Target, DUF1934 domain-containing protein: MENIKIKLTSKITQEDQSATFSRTGFGTIEQLDNGFRVNYQEENKNGNVPVKLLIKPKELVMQRGKIEDNDYTMMKFEPGEKKNCRIIAHSKIMDLTSVTNKLDFSGEIGENMQLNVEYDLFSGLYLVGNYAIKIDFYH

Starting nanobody, numbered sequentially along the chain: QLQLVESGGGLVQAGGSMRLSCAASGSTGFYVAGWHRQAPGKQRELVAAILVGEEIYDDSVKGRFTISRDNTKNTVYLQMNSLKVEDTAVYYCARWYVTDSDDTYWGQGTQVTVSS

Modelled complex:
Amino acid sequence: MENIKIKLTSKITQEDQSATFSRTGFGTIEQLDNGFRVNYQEENKNGNVPVKLLIKPKELVMQRGKIEDNDYTMMKFEPGEKKNCRIIAHSKIMDLTSVTNKLDFSGEIGENMQLNVEYDLFSGLYLVGNYAIKIDFYH
Amino acid sequence: QLQLVESGGGLVQAGGSMRLSCAASGSTGFYVAGWHRQAPGKQRELVAAILVGEEIYDDSVKGRFTISRDNTKNTVYLQMNSLKVEDTAVYYCARWYVTDSDDTYWGQGTQVTVSS
């Protein structure tokens, strides 16, 4: 289990609009038999937000917030698959679908590592947006 | 920075109707849009929210309130019908990223008072 710094950069495209934002954080990375487990605190203007990543060769699970709180997301990504995602915001549940176009992870513990995820997010048949997320992990 | 301005509040008799508006400065297509309310001595609670293809309502307002969005004006509306005295509150519009509600943007609030 190693200490690590996080920089997340996200680009969101919806219809003819786009935006880019970034987040920073700090936490730990642990190597598993078939991937990595990351636990980090995302720095936010309203206090830190816990984030958990389970990174496998063909699968990513990202949990943001705490399930007992009014604000929580469970995002699942698997290239070539539709995955159910659950979002709780302001105490209301929204179930959405991810369609993953790219999932790449590179680097080893002790080096700089990078995770790239590109996906579409749907509410039923309606496209919410196209997302491109890059997460850099630094020692 | 996204700024939100509510308008349309005021005094109305029970059984009446009122429409609130929330204009946003800047692009709002990425956000869930919502209306919250806070009655005296109570916590702020979500009343209604709208995302691309889905409207969400608190049980206490289902069938009486309708949320709608006009993206060409960056404006979200709350149509309130069959108003009750217990709907009296300060109403706030809000915007948040669907995957990250910790960065919720709030308007200043508009008072709605329902008299019997």
């Amino acid at each position: 289990m190693e200490n690590i710094k996080i920089k997340l950069t996200s680009k969101i495209t919806q219809e003819d609009q786009s935006a880019t934002f970034s987040r920073t954080g700090f936490g730990t990375i642990e190597q598993l038999d078939n991937g990595f487990r990351v636990n980090y605190q995302e720095e936010n203007k309203n206090g830190n937000v816990p984030v958990k990543l389970l990174i496998k060769p063909k699968e990513l699970v990202m949990q943001r917030g705490k399930i007992e709180d009014n604000d929580y997301t469970m995002m699942k990504f698997e290239p070539g698959e539709k995955k159910n995602c659950r979002i709780i915001a302001h105490s209301k549940i929204m179930d959405l679908t991810s369609v993953t176009n790219k999932l790449d992870f590179s680097g080893e513990i002790g080096e700089n590592m990078q995770l790239n995820v590109e996906y579409d997010l749907f509410s039923g048949l309606y496209l919410v947006g196209n997302y491109a997320i890059k997460i850099d992990f630094y020692h | 920075q996204l700024q939100l301005v509510e308008s349309g509040g005021g005094l109305v008799q029970a059984g009446g109707s009122m429409r609130l508006s929330c204009a946003a400065s800047g692009s709002t297509g990425f956000y869930v849009a919502g209306w919250h309310r806070q009655a005296p001595g109570k916590q702020r609670e979500l009343v209604a929210a709208i995302l691309v293809g889905e409207e969400i309502y608190d049980d206490s307002v289902k069938g009486r309130f309708t949320i709608s969005r006009d993206n060409t004006k960056n404006t979200v509306y709350l149509q309130m019908n069959s108003l009750k005295v217990e709907d009296t509150a300060v109403y706030y519009c809000a915007r948040w990223y669907v995957t990250d509600s910790d960065d919720t943007y709030w308007g200043q609030g508009t008072q709605v008072t329902v008299s019997s």

All structures and binding effects here are computed, not measured.

## Position 99

Problem: Is the candidate with T to W at position 99, in CDR3, going to bind the target worse?

Solution: Yes, it is predicted to bind far worse, so the start remains the working design. The side chain trades target M75 for F21, R64 and T73, while distant links to target Q17 and K92 disappear. The bulky ring may shift the whole binder.

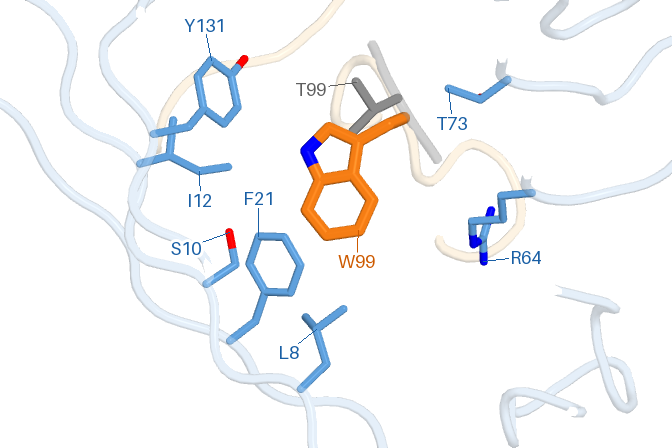
T to W at position 99, old side chain gray and new orange, with target residues including F21, R64 and T73 in blue. Dashes in these pictures mark polar contacts in a single prediction; the description keeps to bonds found in a majority of the models.

## Position 54

Problem: What is the expected effect of E to K at position 54, in CDR2?

Solution: It is expected to enhance binding, and K54 enters the working design. Glutamate only grazes target S123, whereas lysine also brushes M94, D95 and L96. A positive charge may suit the acidic D95 better. Nearby, binder V32 gains contact with target M94 and binder V52 a backbone hydrogen bond to target S123, though some CDR1 and CDR3 contacts lapse.

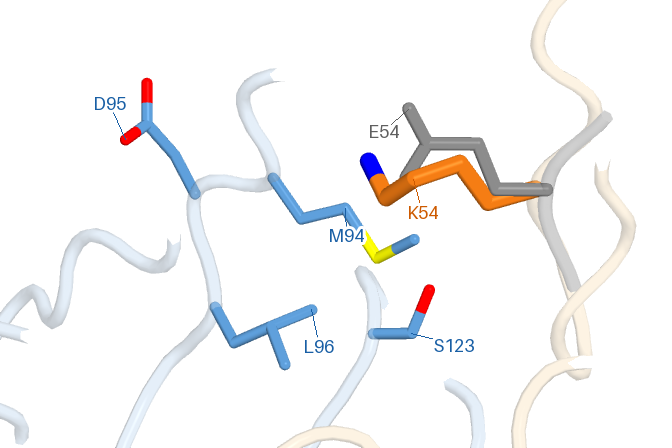
E to K at position 54, with target M94, D95, L96 and S123.

## Positions 54 and 99

Problem: Briefly, what do K to L at position 54 and T to L at position 99 together do to binding?

Solution: They improve it in the prediction, and both are carried forward. In CDR2, L54 rests against target M94, which lysine only brushed. In CDR3, L99 keeps threonine's contact with target M75 and adds I87, L121 and Y131. Leucine plausibly suits both hydrophobic patches, but neither mutation can be credited alone.

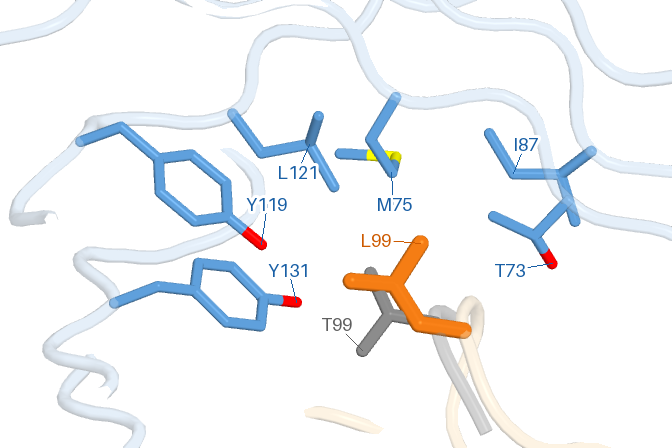
T to L at position 99, with target M75, I87, L121 and Y131.

## Position 103

Problem: Judge D to E at position 103, in CDR3: does binding drop?

Solution: No, predicted binding holds steady, and D103 stays. Aspartate forms salt bridges with target R23 and K45. The longer glutamate gives up R23 but lies against K45 and keeps that bridge, apparently an even trade.

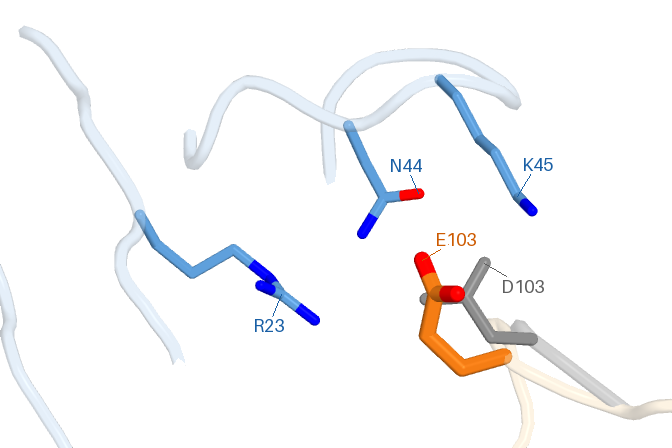
D to E at position 103, with target R23, N44 and K45.

## Position 30

Problem: How would F to D at position 30, in CDR1, change engagement with the target?

Solution: Modelled engagement is essentially unchanged, and F30 stays. The ring covers target I12, T13, Q14, Q17, S18 and A19. Aspartate keeps I12, makes a backbone hydrogen bond with Q14 and hydrogen bonds to target Y131. These polar links may offset the lost packing.

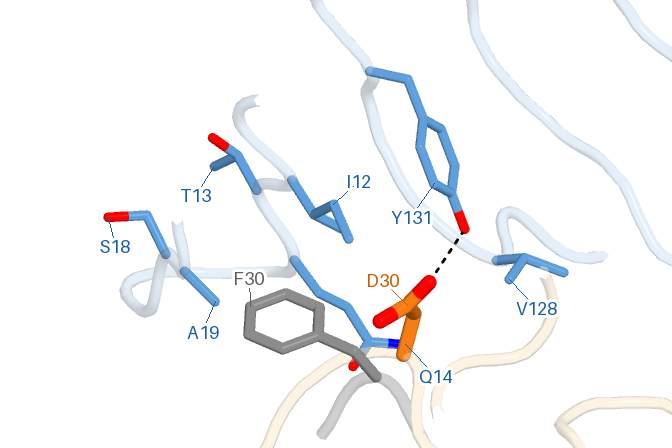
F to D at position 30, with target I12, Q14, A19 and Y131.

## Position 29

Problem: Will G to N at position 29, in CDR1, make binding worse?

Solution: No, the candidate is predicted to bind about equally, so G29 remains. Glycine skims target Q14 and Q17, while asparagine leans on Q17 and hydrogen bonds to it. That bond may do little more than replace bonds to water.

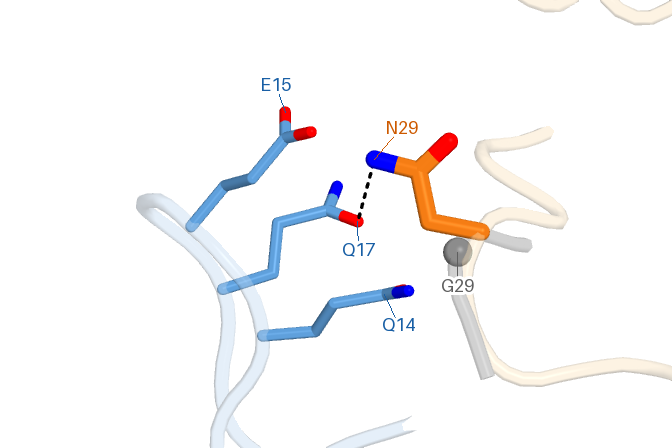
G to N at position 29, with target Q14, E15 and Q17.

## Position 100

Problem: What effect is expected from D to R at position 100, in CDR3?

Solution: Binding is expected to improve, and R100 joins the working design. Aspartate forms salt bridges with target R23 and R64. Arginine instead pairs with target E42 and lies along F21 and R64, while binder L99 gains target T73. The new bridge and packing seem to outweigh placing a positive charge near R23 and R64.

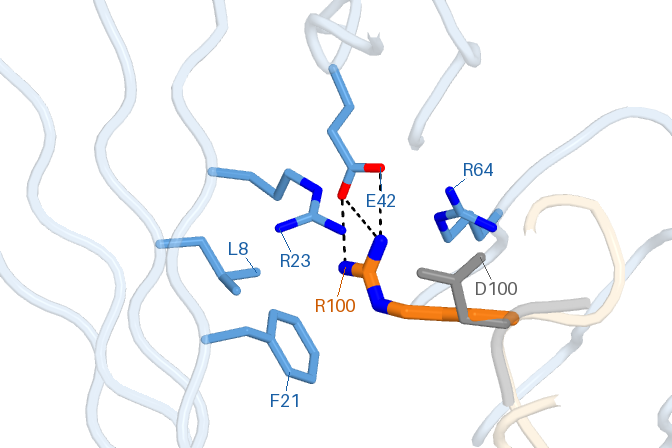
D to R at position 100, with target F21, R23, E42 and R64.

## Position 56

Problem: In short, what does I to S at position 56, in CDR2, do to binding?

Solution: It impairs predicted binding, so I56 is kept. Isoleucine nestles against target K92 and M94, whereas serine scarcely reaches K92. A small polar group probably cannot cover the methionine and the lysine's hydrocarbon stem.

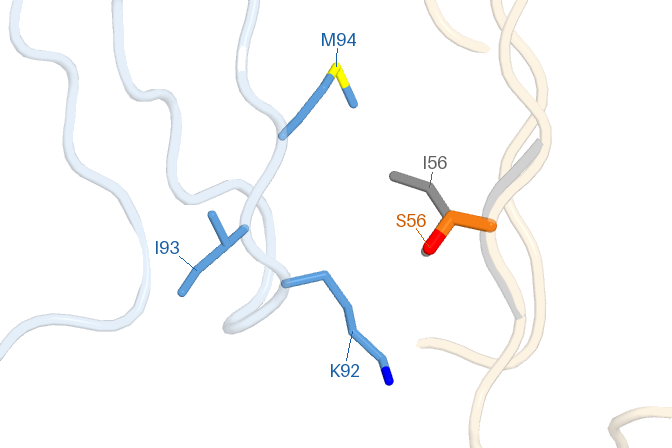
I to S at position 56, with target K92, I93 and M94.

## Positions 27 and 98

Problem: Judge S to T at position 27, in CDR1, together with V to K at position 98, in CDR3: does binding drop?

Solution: Yes, computed binding drops sharply, and neither mutation is kept. In the working design, S27 hydrogen bonds to target Q17, and V98 sits loosely among target I87, M94, L96, L121, V128 and Y131. The candidate cannot be placed reliably on the target. Burying a charge in that hydrophobic patch is a likely cause, but the two mutations are not tested separately.

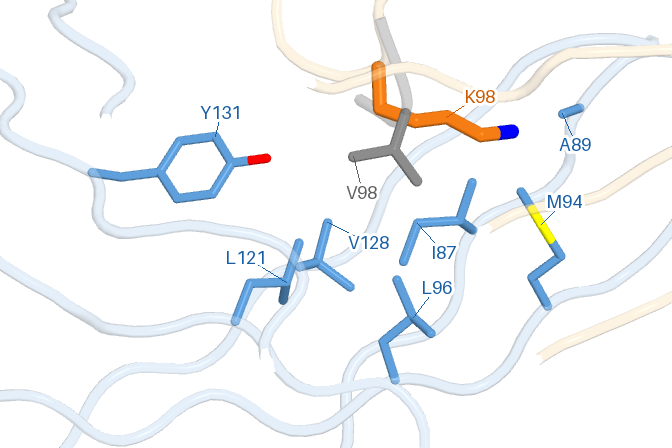
V to K at position 98, laid onto the earlier design's pose, with target I87, M94, L96, L121 and Y131.

## Position 100 again

Problem: How would R to I at position 100 alter the binder's engagement?

Solution: It weakens modelled engagement, and R100 stays. Isoleucine still meets target F21 but loses the E42 salt bridge and the R64 contact. Binder L99 also slips from target T73 and L121. Arginine's reach and charge appear to supply something that hydrophobic contact alone does not.

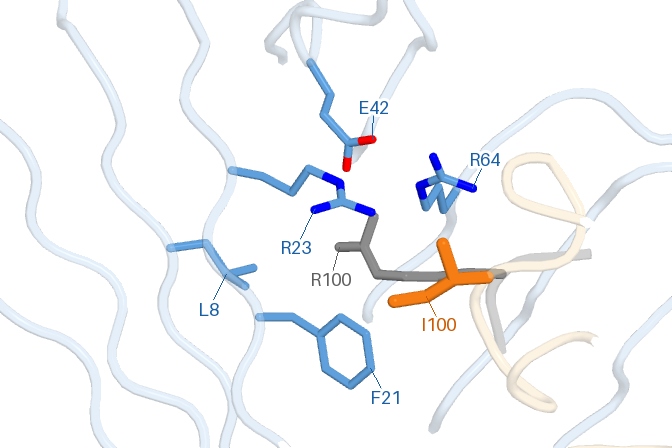
R to I at position 100, with target F21, R23, E42 and R64.

## Position 29 again

Problem: With binder R100 now present, is G to N at position 29 going to worsen binding?

Solution: No, predicted binding is again about equal, and G29 is retained. Glycine lightly touches target Q14. Asparagine adds a backbone hydrogen bond there and a hydrogen bond to target Q17, so extra polar contacts need not mean a better design.

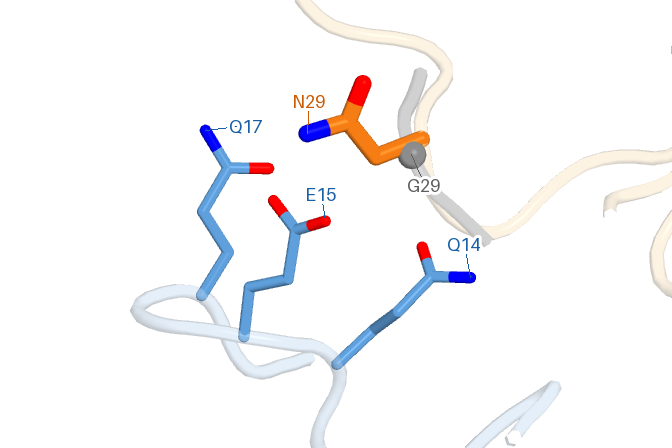
G to N at position 29, beside target Q14, E15 and Q17.

## Position 104

Problem: What is the expected effect of T to H at position 104, in CDR3?

Solution: It is expected to diminish binding greatly, so T104 stays. Threonine both hydrogen bonds to target H90 and fits snugly against it, while histidine keeps only the bond. Binder F30, L46 and L51 also lose contact with target T13, K92 and L96, respectively, suggesting that the larger ring disturbs the wider fit.

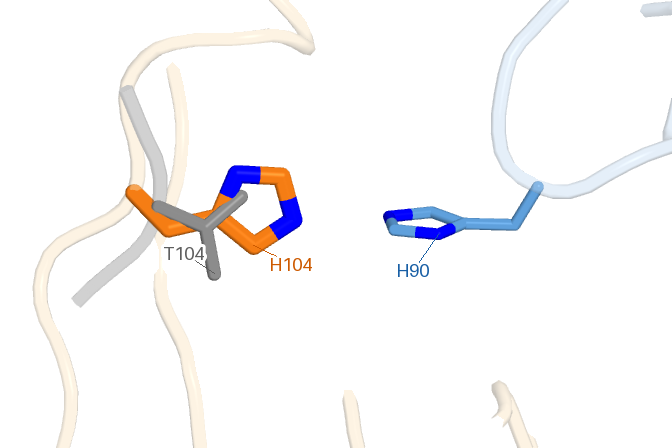
T to H at position 104, with target H90.

## Position 96

Problem: Briefly, how does W to T at position 96, in CDR3, affect binding?

Solution: It severely impairs predicted binding, and W96 remains. Tryptophan lies against target A89 and H90, a surface that threonine is probably too small to cover. No dependable bound structure emerges, so the new contacts are unknown.

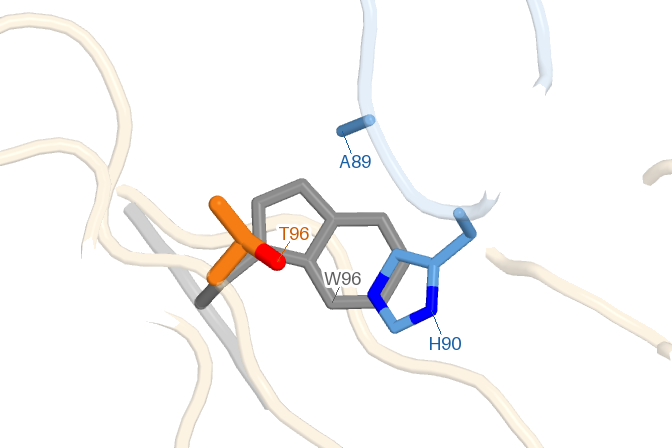
W to T at position 96, with target A89 and H90.

## Position 101

Problem: Consider S to Q at position 101, in CDR3: does binding drop?

Solution: Yes, it is predicted to drop, and S101 is kept. Serine hydrogen bonds to target D71 and touches A89. Glutamine preserves both and adds hydrogen bonds to target T73 and the I88 backbone. With mixed gains and losses elsewhere, the contacts do not explain the decline.

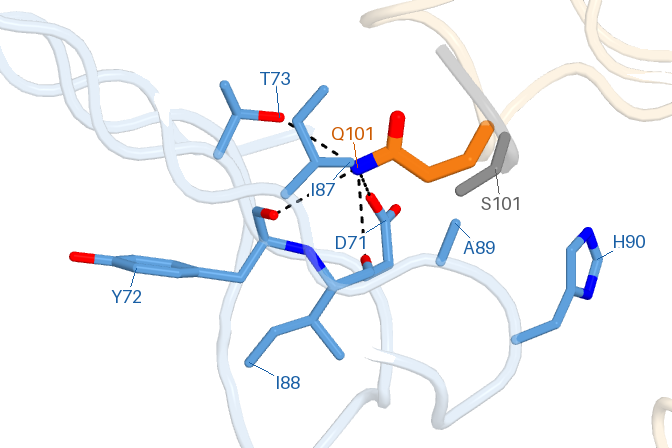
S to Q at position 101, with target D71, T73, I88 and A89.

## Position 96 again

Problem: How would W to H at position 96 change engagement with the target?

Solution: It greatly weakens computed engagement, and W96 stays. As with threonine, the candidate has no trustworthy placement. A smaller, more polar ring seems unable to replace tryptophan's broad face against target A89 and H90.

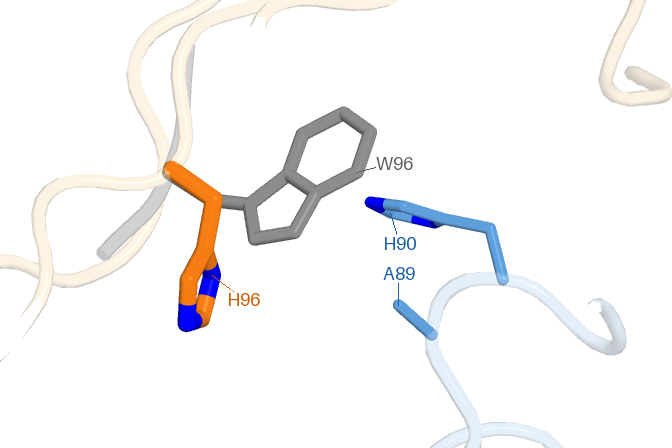
W to H at position 96, laid onto the earlier design's pose, with target A89 and H90.

## What this target wants

The best design carries E to L at position 54, T to L at position 99 and D to R at position 100. It is predicted to bind far better than the start, with a confidently modelled interface.

Final sequence: QLQLVESGGGLVQAGGSMRLSCAASGSTGFYVAGWHRQAPGKQRELVAAILVGLEIYDDSVKGRFTISRDNTKNTVYLQMNSLKVEDTAVYYCARWYVLRSDDTYWGQGTQVTVSS

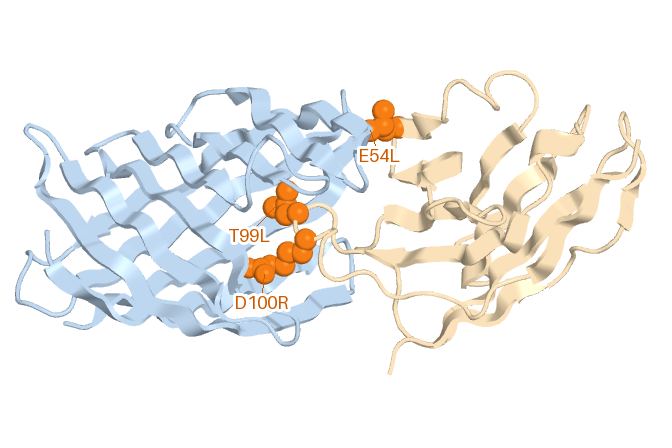
The final complex, target pale blue and binder pale orange, with side chains that differ from the start as orange spheres.

The predictions favor medium-sized hydrophobic side chains against the target's strands: binder L99 at target M75, I87, L121 and Y131, and binder L54 and I56 around target M94. At binder position 100 they favor arginine, which reaches both target F21 and E42. Around target H90, they favor the broad ring of binder W96 and the compact, hydrogen-bonding T104, with a small serine at binder position 101 beside target D71.

Binder positions 29, 30 and 103 tolerate the mutations tried without a predicted gain. The predictions disfavor bulky rings at 99 and 104, glutamine at 101, smaller side chains at 56 and 96, isoleucine in place of R100 and, less certainly, a charge at 98.